The surface that this binder covered was a patch of a bacterial acylphosphatase, made up of a glycine-rich loop, several positively charged side chains and a phenylalanine near the end of the chain. The binder was a helical miniprotein of 91 residues, which faced this patch with its second and fourth helices.

The target had this sequence: MAQQRILVSGRVQGVGYRDWVVRTAQRGGLTGWVRNLRDGRVEILAAGEDTALGLFVEACREGPPMARVEHVDSEAVPEDKAHKGFTKRFTA

The binder began as: SRQERRFLRKGKREARKAVRTGLDDGFERALVEAVESIKDAKVLIRVLKELLAEVKKLIKEAKKKKNRRALKVLRDFKNPIKELLAAARAR

A model of the two together, with the target as the first chain:
Amino acid sequence: MAQQRILVSGRVQGVGYRDWVVRTAQRGGLTGWVRNLRDGRVEILAAGEDTALGLFVEACREGPPMARVEHVDSEAVPEDKAHKGFTKRFTA
Amino acid sequence: SRQERRFLRKGKREARKAVRTGLDDGFERALVEAVESIKDAKVLIRVLKELLAEVKKLIKEAKKKKNRRALKVLRDFKNPIKELLAAARAR
């Protein structure tokens, strides 16, 4: 069980990216959350099995059809609490 | 108040826009702006209650029209608004 903090840059807000993230993460058996940042990026905290996390991070480079992802930055972070499901959070 | 009416007008506009587009970014941003800008807890509670009522009204309309895209985006608003209401009442 691992946890990654993922920052996604590009044309990723207002294009259905967060909804796509929720569906994709749920499909991969991941828990955590996704939110818009005020600087235009999308932030994801995802927890789950290492292989599923790796596939998920790679999937984030594509996103939904209307997205134009420019950069994905992922880093391992300590698991500080259990997440229930995969949800959207408010813009930070 | 003028502030209260302004945030209600913007929030309702953005909720209806979310119905048209299936995208929640504008409404979610409007909620955040209200929470950050409205310092009086009683005023914030009123705004959030009115926005929740608008969301529930739009859900009823979407059910009548069998608009699944609208239902999907609108149902995502209910719990966040309820959580903000609980936080505002605890202030």
């Amino acid at each position: 069980m691992a946890q990654q903090r993922i920052l996604v840059s590009g044309r990723v807000q207002g294009v259905g990216y967060r909804d796509w993230v929720v569906r994709t993460a749920q499909r991969g058996g991941l828990t955590g959350w996704v939110r818009n940042l005020r600087d235009g990026r999308v932030e994801i905290l995802a927890a789950g099995e290492d292989t599923a996390l790796g596939l998920f991070v790679e999937a984030c480079r594509e996103g939904p059809p209307m997205a134009r992802v420019e950069h994905v930055d992922s880093e391992a972070v300590p698991e500080d609490k259990a997440h229930k499901g995969f949800t959207k959070r408010f813009t930070a | 108040s003028r502030q209260e009416r302004r945030f209600l007008r913007k929030g309702k506009r953005e909720a209806r826009k979310a119905v048209r587009t299936g995208l929640d970014d504008g409404f979610e941003r409007a909620l955040v702006e209200a929470v950050e800008s409205i310092k009086d807890a009683k005023v914030l509670i009123r705004v959030l209650k009115e926005l929740l009522a608008e969301v529930k009204k739009l859900i009823k309309e979407a059910k009548k029209k069998k608009n699944r895209r609208a239902l999907k985006v609108l149902r995502d608003f209910k719990n966040p608004i309820k959580e903000l209401l609980a936080a505002a009442r605890a202030r």

All the structures and binding outcomes here came from computer prediction, and none was measured. Each step put one mutation into the parent sequence, the best design up to that point.

We began in helix 2 with Arg29Pro, replacing an arginine that hydrogen-bonded to the target's Gln13. The result was a large predicted loss. The binder could no longer be placed reliably, probably because proline, which lacks a backbone NH, disturbed the helix.

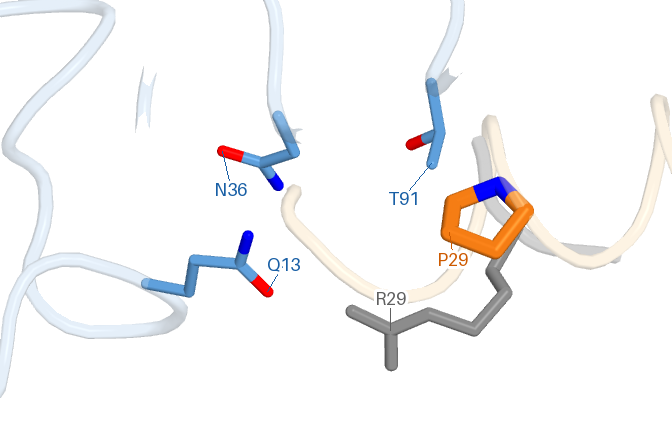
Arg29Pro is overlaid on the earlier pose, with the old side chain gray, the new one orange, and target Gln13, Asn36 and Thr91 blue. Dashes in these pictures mark polar contacts in a single prediction; a bond that most other predictions lack is treated as absent in the text.

Next, Leu31Val shortened a side chain that only grazed the target's Phe90. This made a poorer predicted binder, with an uncertain position on the target. Valine has less reach than leucine and suits helices less well, and either could have mattered.

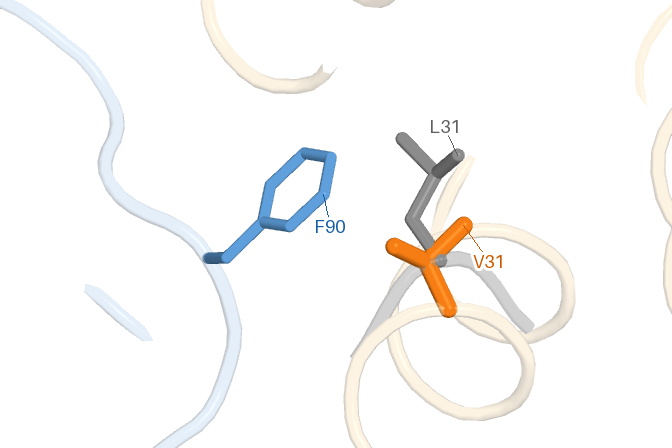
Leu31Val is shown beside target Phe90.

Glu28Ile changed a helix 2 glutamate that lay against the target's Phe90 and Thr91 and hydrogen-bonded to the threonine's backbone and side chain. It was predicted to be strongly deleterious, and no convincing complex emerged. Isoleucine's side chain cannot make those hydrogen bonds, which was the likely problem.

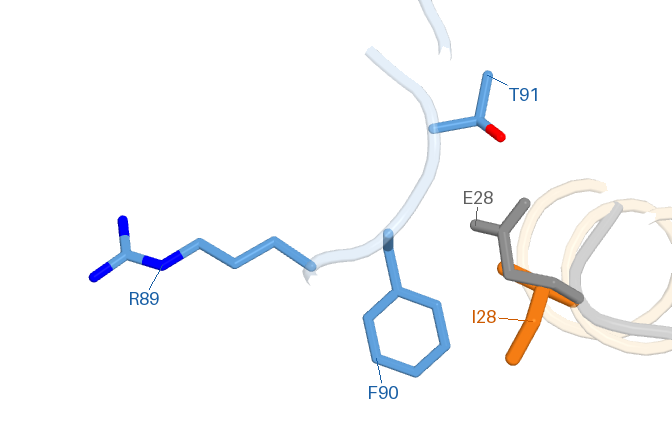
Glu28Ile is overlaid on the earlier pose near target Arg89, Phe90 and Thr91.

Farther along that helix, Glu36Asp trimmed a residue that formed a salt bridge with the target's Arg38. Here we saw a large predicted gain, and the variant became the parent sequence. The bridge survived, the binder's Val32 now packed against target Arg38 and Thr91, and its Glu28 paired with target Arg18. Meanwhile, the binder's Arg29 lost its hydrogen bond, and its Lys72 no longer sat near the like-charged target Arg23. The shorter acid may have drawn the helix into a closer fit.

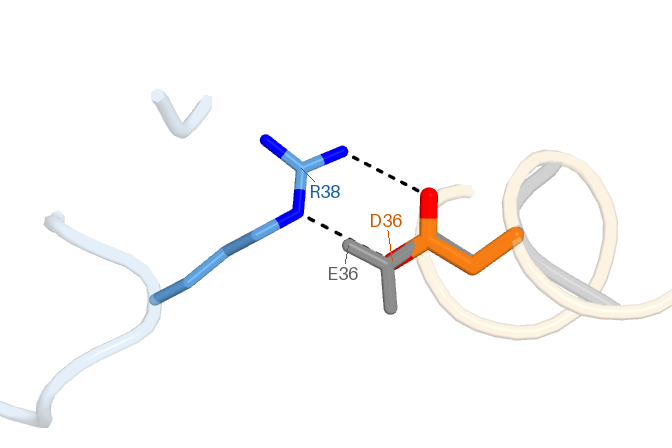
Glu36Asp is shown with target Arg38, the old binder overlaid on the new pose.

Asp25Glu lengthened a helix 2 acid that nestled against target Gly14, hydrogen-bonded to its backbone and to target Asn36, and paired with target Arg18. The predicted loss was large. All those interactions remained, with added packing on Arg18, so the contacts did not explain it. Perhaps the longer chain fitted only under strain.

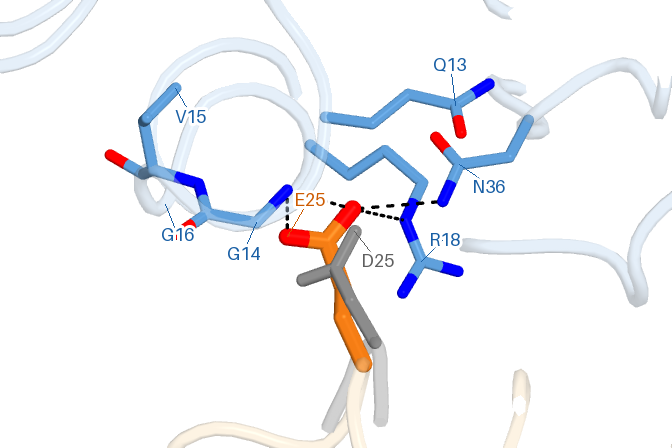
Asp25Glu appears among target Gln13, Gly14, Val15, Gly16, Arg18 and Asn36.

Arg29Glu reversed the charge of a residue that by now only brushed the target's Gln13. It was predicted to be deleterious. The glutamate found no lasting partner, and the binder's Asp76 came near the target's Asp19, another acid. An already acidic helix may have been better served by a positive charge here.

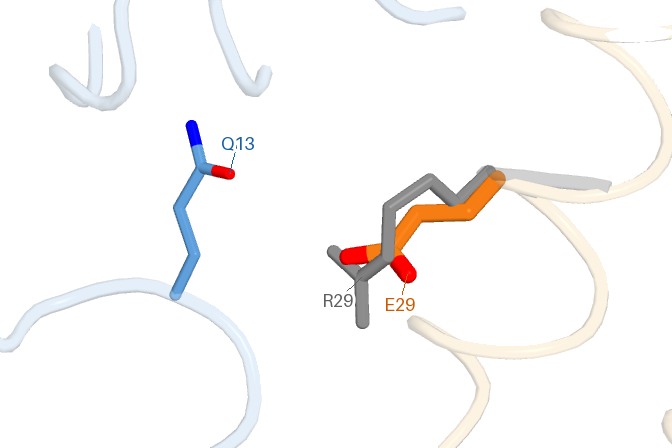
Arg29Glu is drawn with target Gln13.

With Asp36Trp, an aromatic ring replaced the acid paired with the target's Arg38. A predicted loss followed. Tryptophan rested on Arg38 but could form no salt bridge. The binder's Val32 also lost its packing on that arginine, and its Glu28 lost the bridge to target Arg18, suggesting that the fit obtained with aspartate had partly come undone.

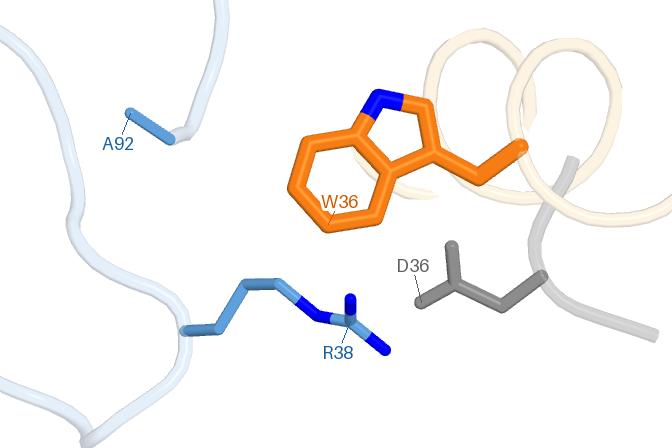
Asp36Trp is shown near target Arg38 and Ala92.

Over in helix 4, Arg69Lys altered a residue with no consistent contact with the target. This step was predicted to be neutral, and the parent sequence stayed. Lysine made no lasting contact either, so the exchange of one positive residue for another presumably mattered little.

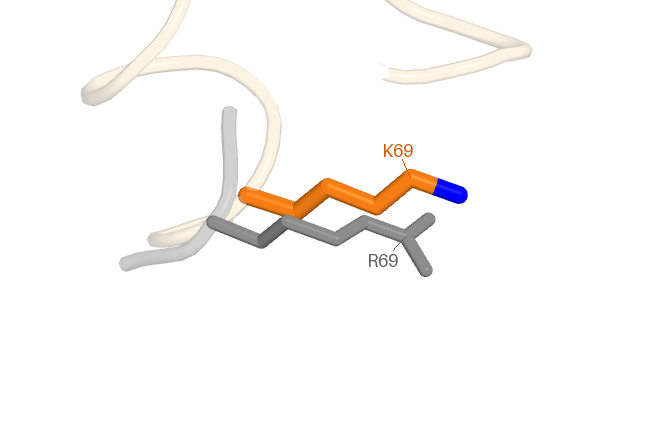
Arg69Lys is shown with no target residue close enough to draw.

Back in helix 2, Asp24Glu extended an acid that bridged the target's Arg18 and Lys88. There was no appreciable predicted gain or loss, and the mutation was not kept. Glutamate held those bridges and packed on Arg18, but also approached the target's negative Asp19, effects that may have cancelled.

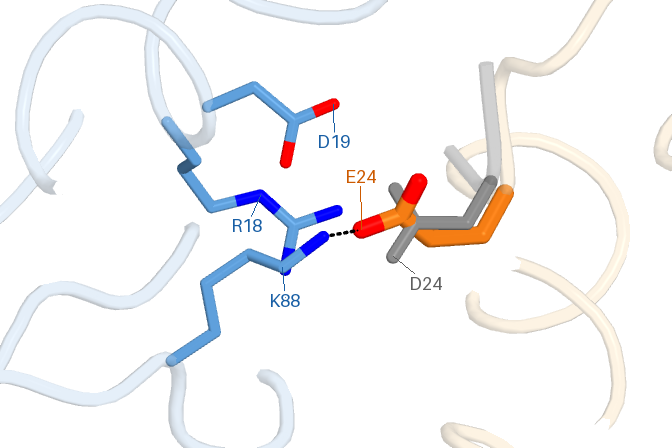
Asp24Glu appears with target Arg18, Asp19 and Lys88.

Asp25Tyr replaced the aspartate held by the target's Gly14, Arg18 and Asn36. The variant was a far poorer predicted binder and had no dependable placement. Together with the glutamate result, this suggested a site with room for only a short side chain, preferably an acid.

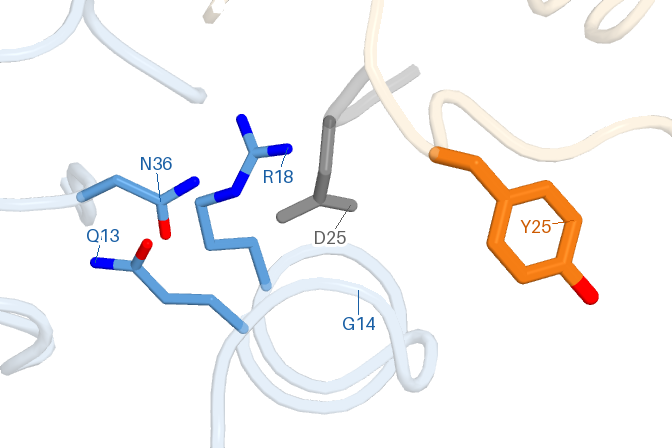
Asp25Tyr is overlaid on the earlier pose near target Gln13, Gly14, Arg18 and Asn36.

Glu28Met removed the glutamate that now engaged the target's Arg18 as well as Phe90 and Thr91. It brought a large predicted loss and left the binding arrangement unresolved. Methionine is similarly long and flexible, so the missing carboxylate was the likely cause.

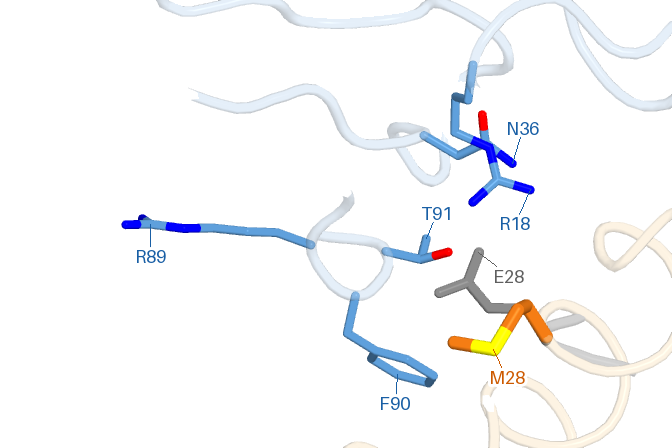
Glu28Met is overlaid on the earlier pose near target Arg18, Phe90 and Thr91.

In the loop before helix 2, Leu23Tyr changed a residue that lightly touched the target's Gly14 and Gly16. The mutation was predicted to be deleterious. Tyrosine packed against Gly16, but the binder's Asp25 lost its hydrogen bond to target Asn36, as though the ring had nudged that aspartate out of position.

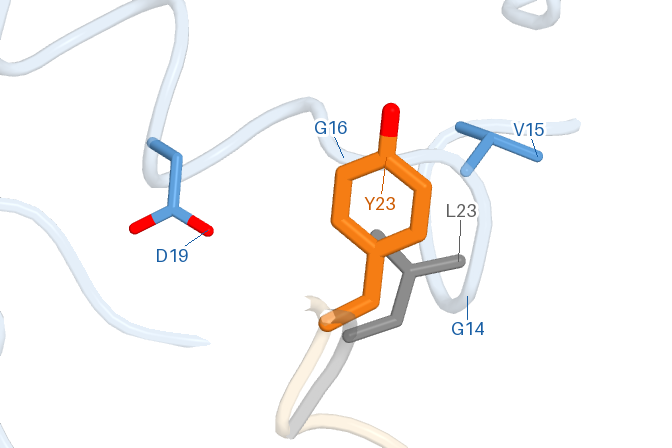
Leu23Tyr is drawn beside target Gly14, Val15, Gly16 and Asp19.

Glu28Arg put a positive charge where glutamate met the target's Arg18, Phe90 and Thr91. The predicted loss was severe, with no trustworthy complex. Repulsion from Arg18 may have contributed, but the uncharged replacements had also fared badly, pointing again to a need for the carboxylate.

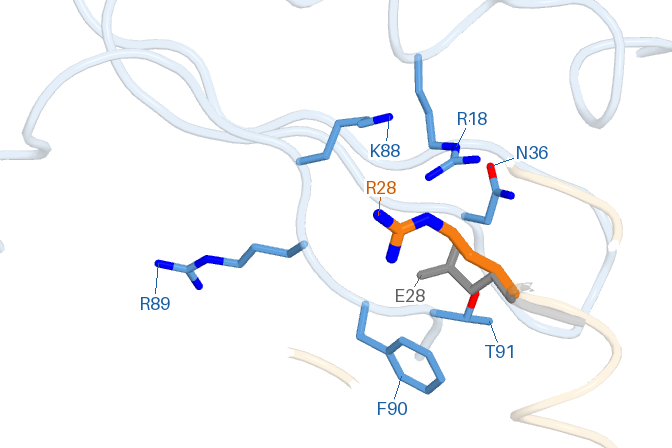
Glu28Arg is overlaid on the earlier pose near target Arg18, Lys88, Phe90 and Thr91.

Phe77Asn placed a small polar residue in helix 4, where phenylalanine had made no sustained contact with the target. It was predicted to be beneficial and joined the parent sequence. Asparagine did not engage the target either, so the effect was probably indirect, perhaps a shift of the helix. The binder's Lys72 gained a salt bridge to target Asp19. However, Lys72 also neared target Lys88, binder Asp76 neared target Asp19, and binder Glu28 stopped packing on target Thr91, so the contacts gave no clear explanation.

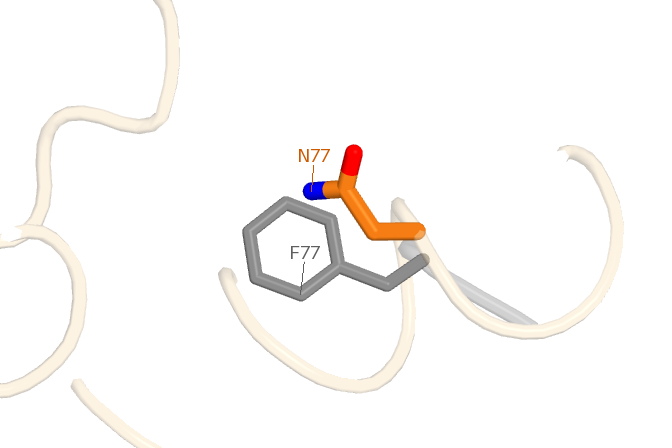
Phe77Asn is shown with no target residue within drawing distance.

A turn along the helix, Pro80Ala replaced a proline that rested on the target's Phe90. This gave a better predicted binder, which was carried forward. Alanine kept the contact, and the binder's Glu83 now lay against Phe90 and hydrogen-bonded to its backbone. Removing proline plausibly made helix 4 more regular and brought Glu83 within reach.

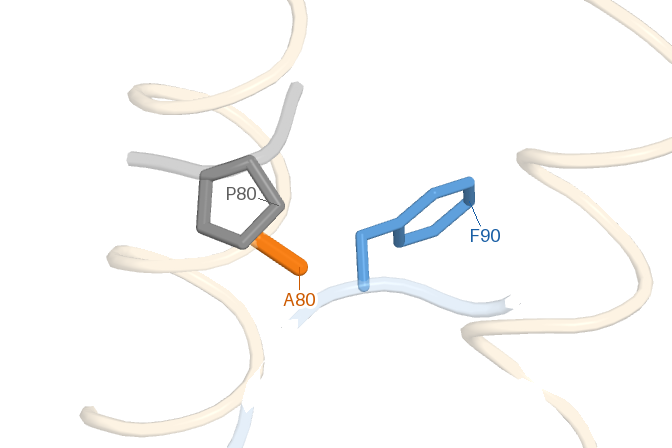
Pro80Ala appears beside target Phe90.

Ala80His then enlarged that same side chain facing the target's Phe90. The outcome was a predicted loss, so alanine stayed. Histidine still touched Phe90, but the binder's Glu83 no longer packed there, possibly crowded out by the ring.

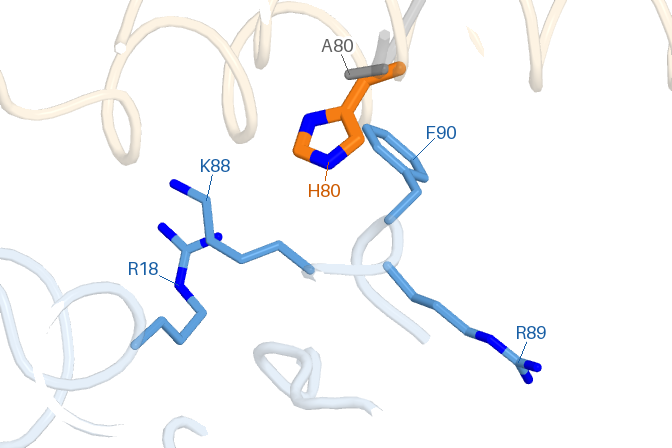
Ala80His is shown with target Arg18, Lys88, Arg89 and Phe90.

The best design overall was therefore Glu36Asp + Phe77Asn + Pro80Ala, a far better predicted binder than the starting design, with a confidently modelled interface.

Its sequence was: SRQERRFLRKGKREARKAVRTGLDDGFERALVEAVDSIKDAKVLIRVLKELLAEVKKLIKEAKKKKNRRALKVLRDNKNAIKELLAAARAR

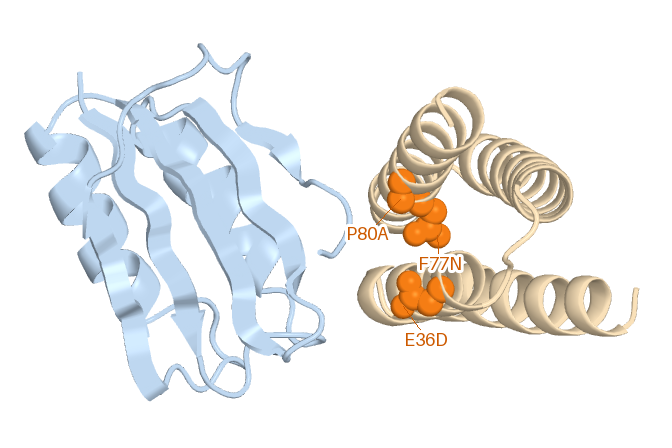
The whole final complex shows the target in pale blue, the binder in pale orange, and the side chains changed from the start as orange spheres.

So what did this target want from a binder? The predictions favored acids along helix 2, each of a suitable length. Asp25 suited the site formed by the target's Gly14, Arg18 and Asn36, Glu28 reached target Arg18 and Thr91, and Asp36 paired with target Arg38. Binder position 24 accepted either acid for bridging target Arg18 and Lys88.

They also favored close packing around the target's Phe90, supplied by the binder's Leu31, Val32, Glu83 and Leu84, with a small alanine at position 80. Away from direct contact, asparagine was preferred to phenylalanine at binder position 77. The things to avoid in the binder, by these predictions, were proline in the contacting helices, loss of the carboxylate at 28, glutamate at 29, valine at 31, anything larger than aspartate at 25, and bulky rings at 23, 36 or 80.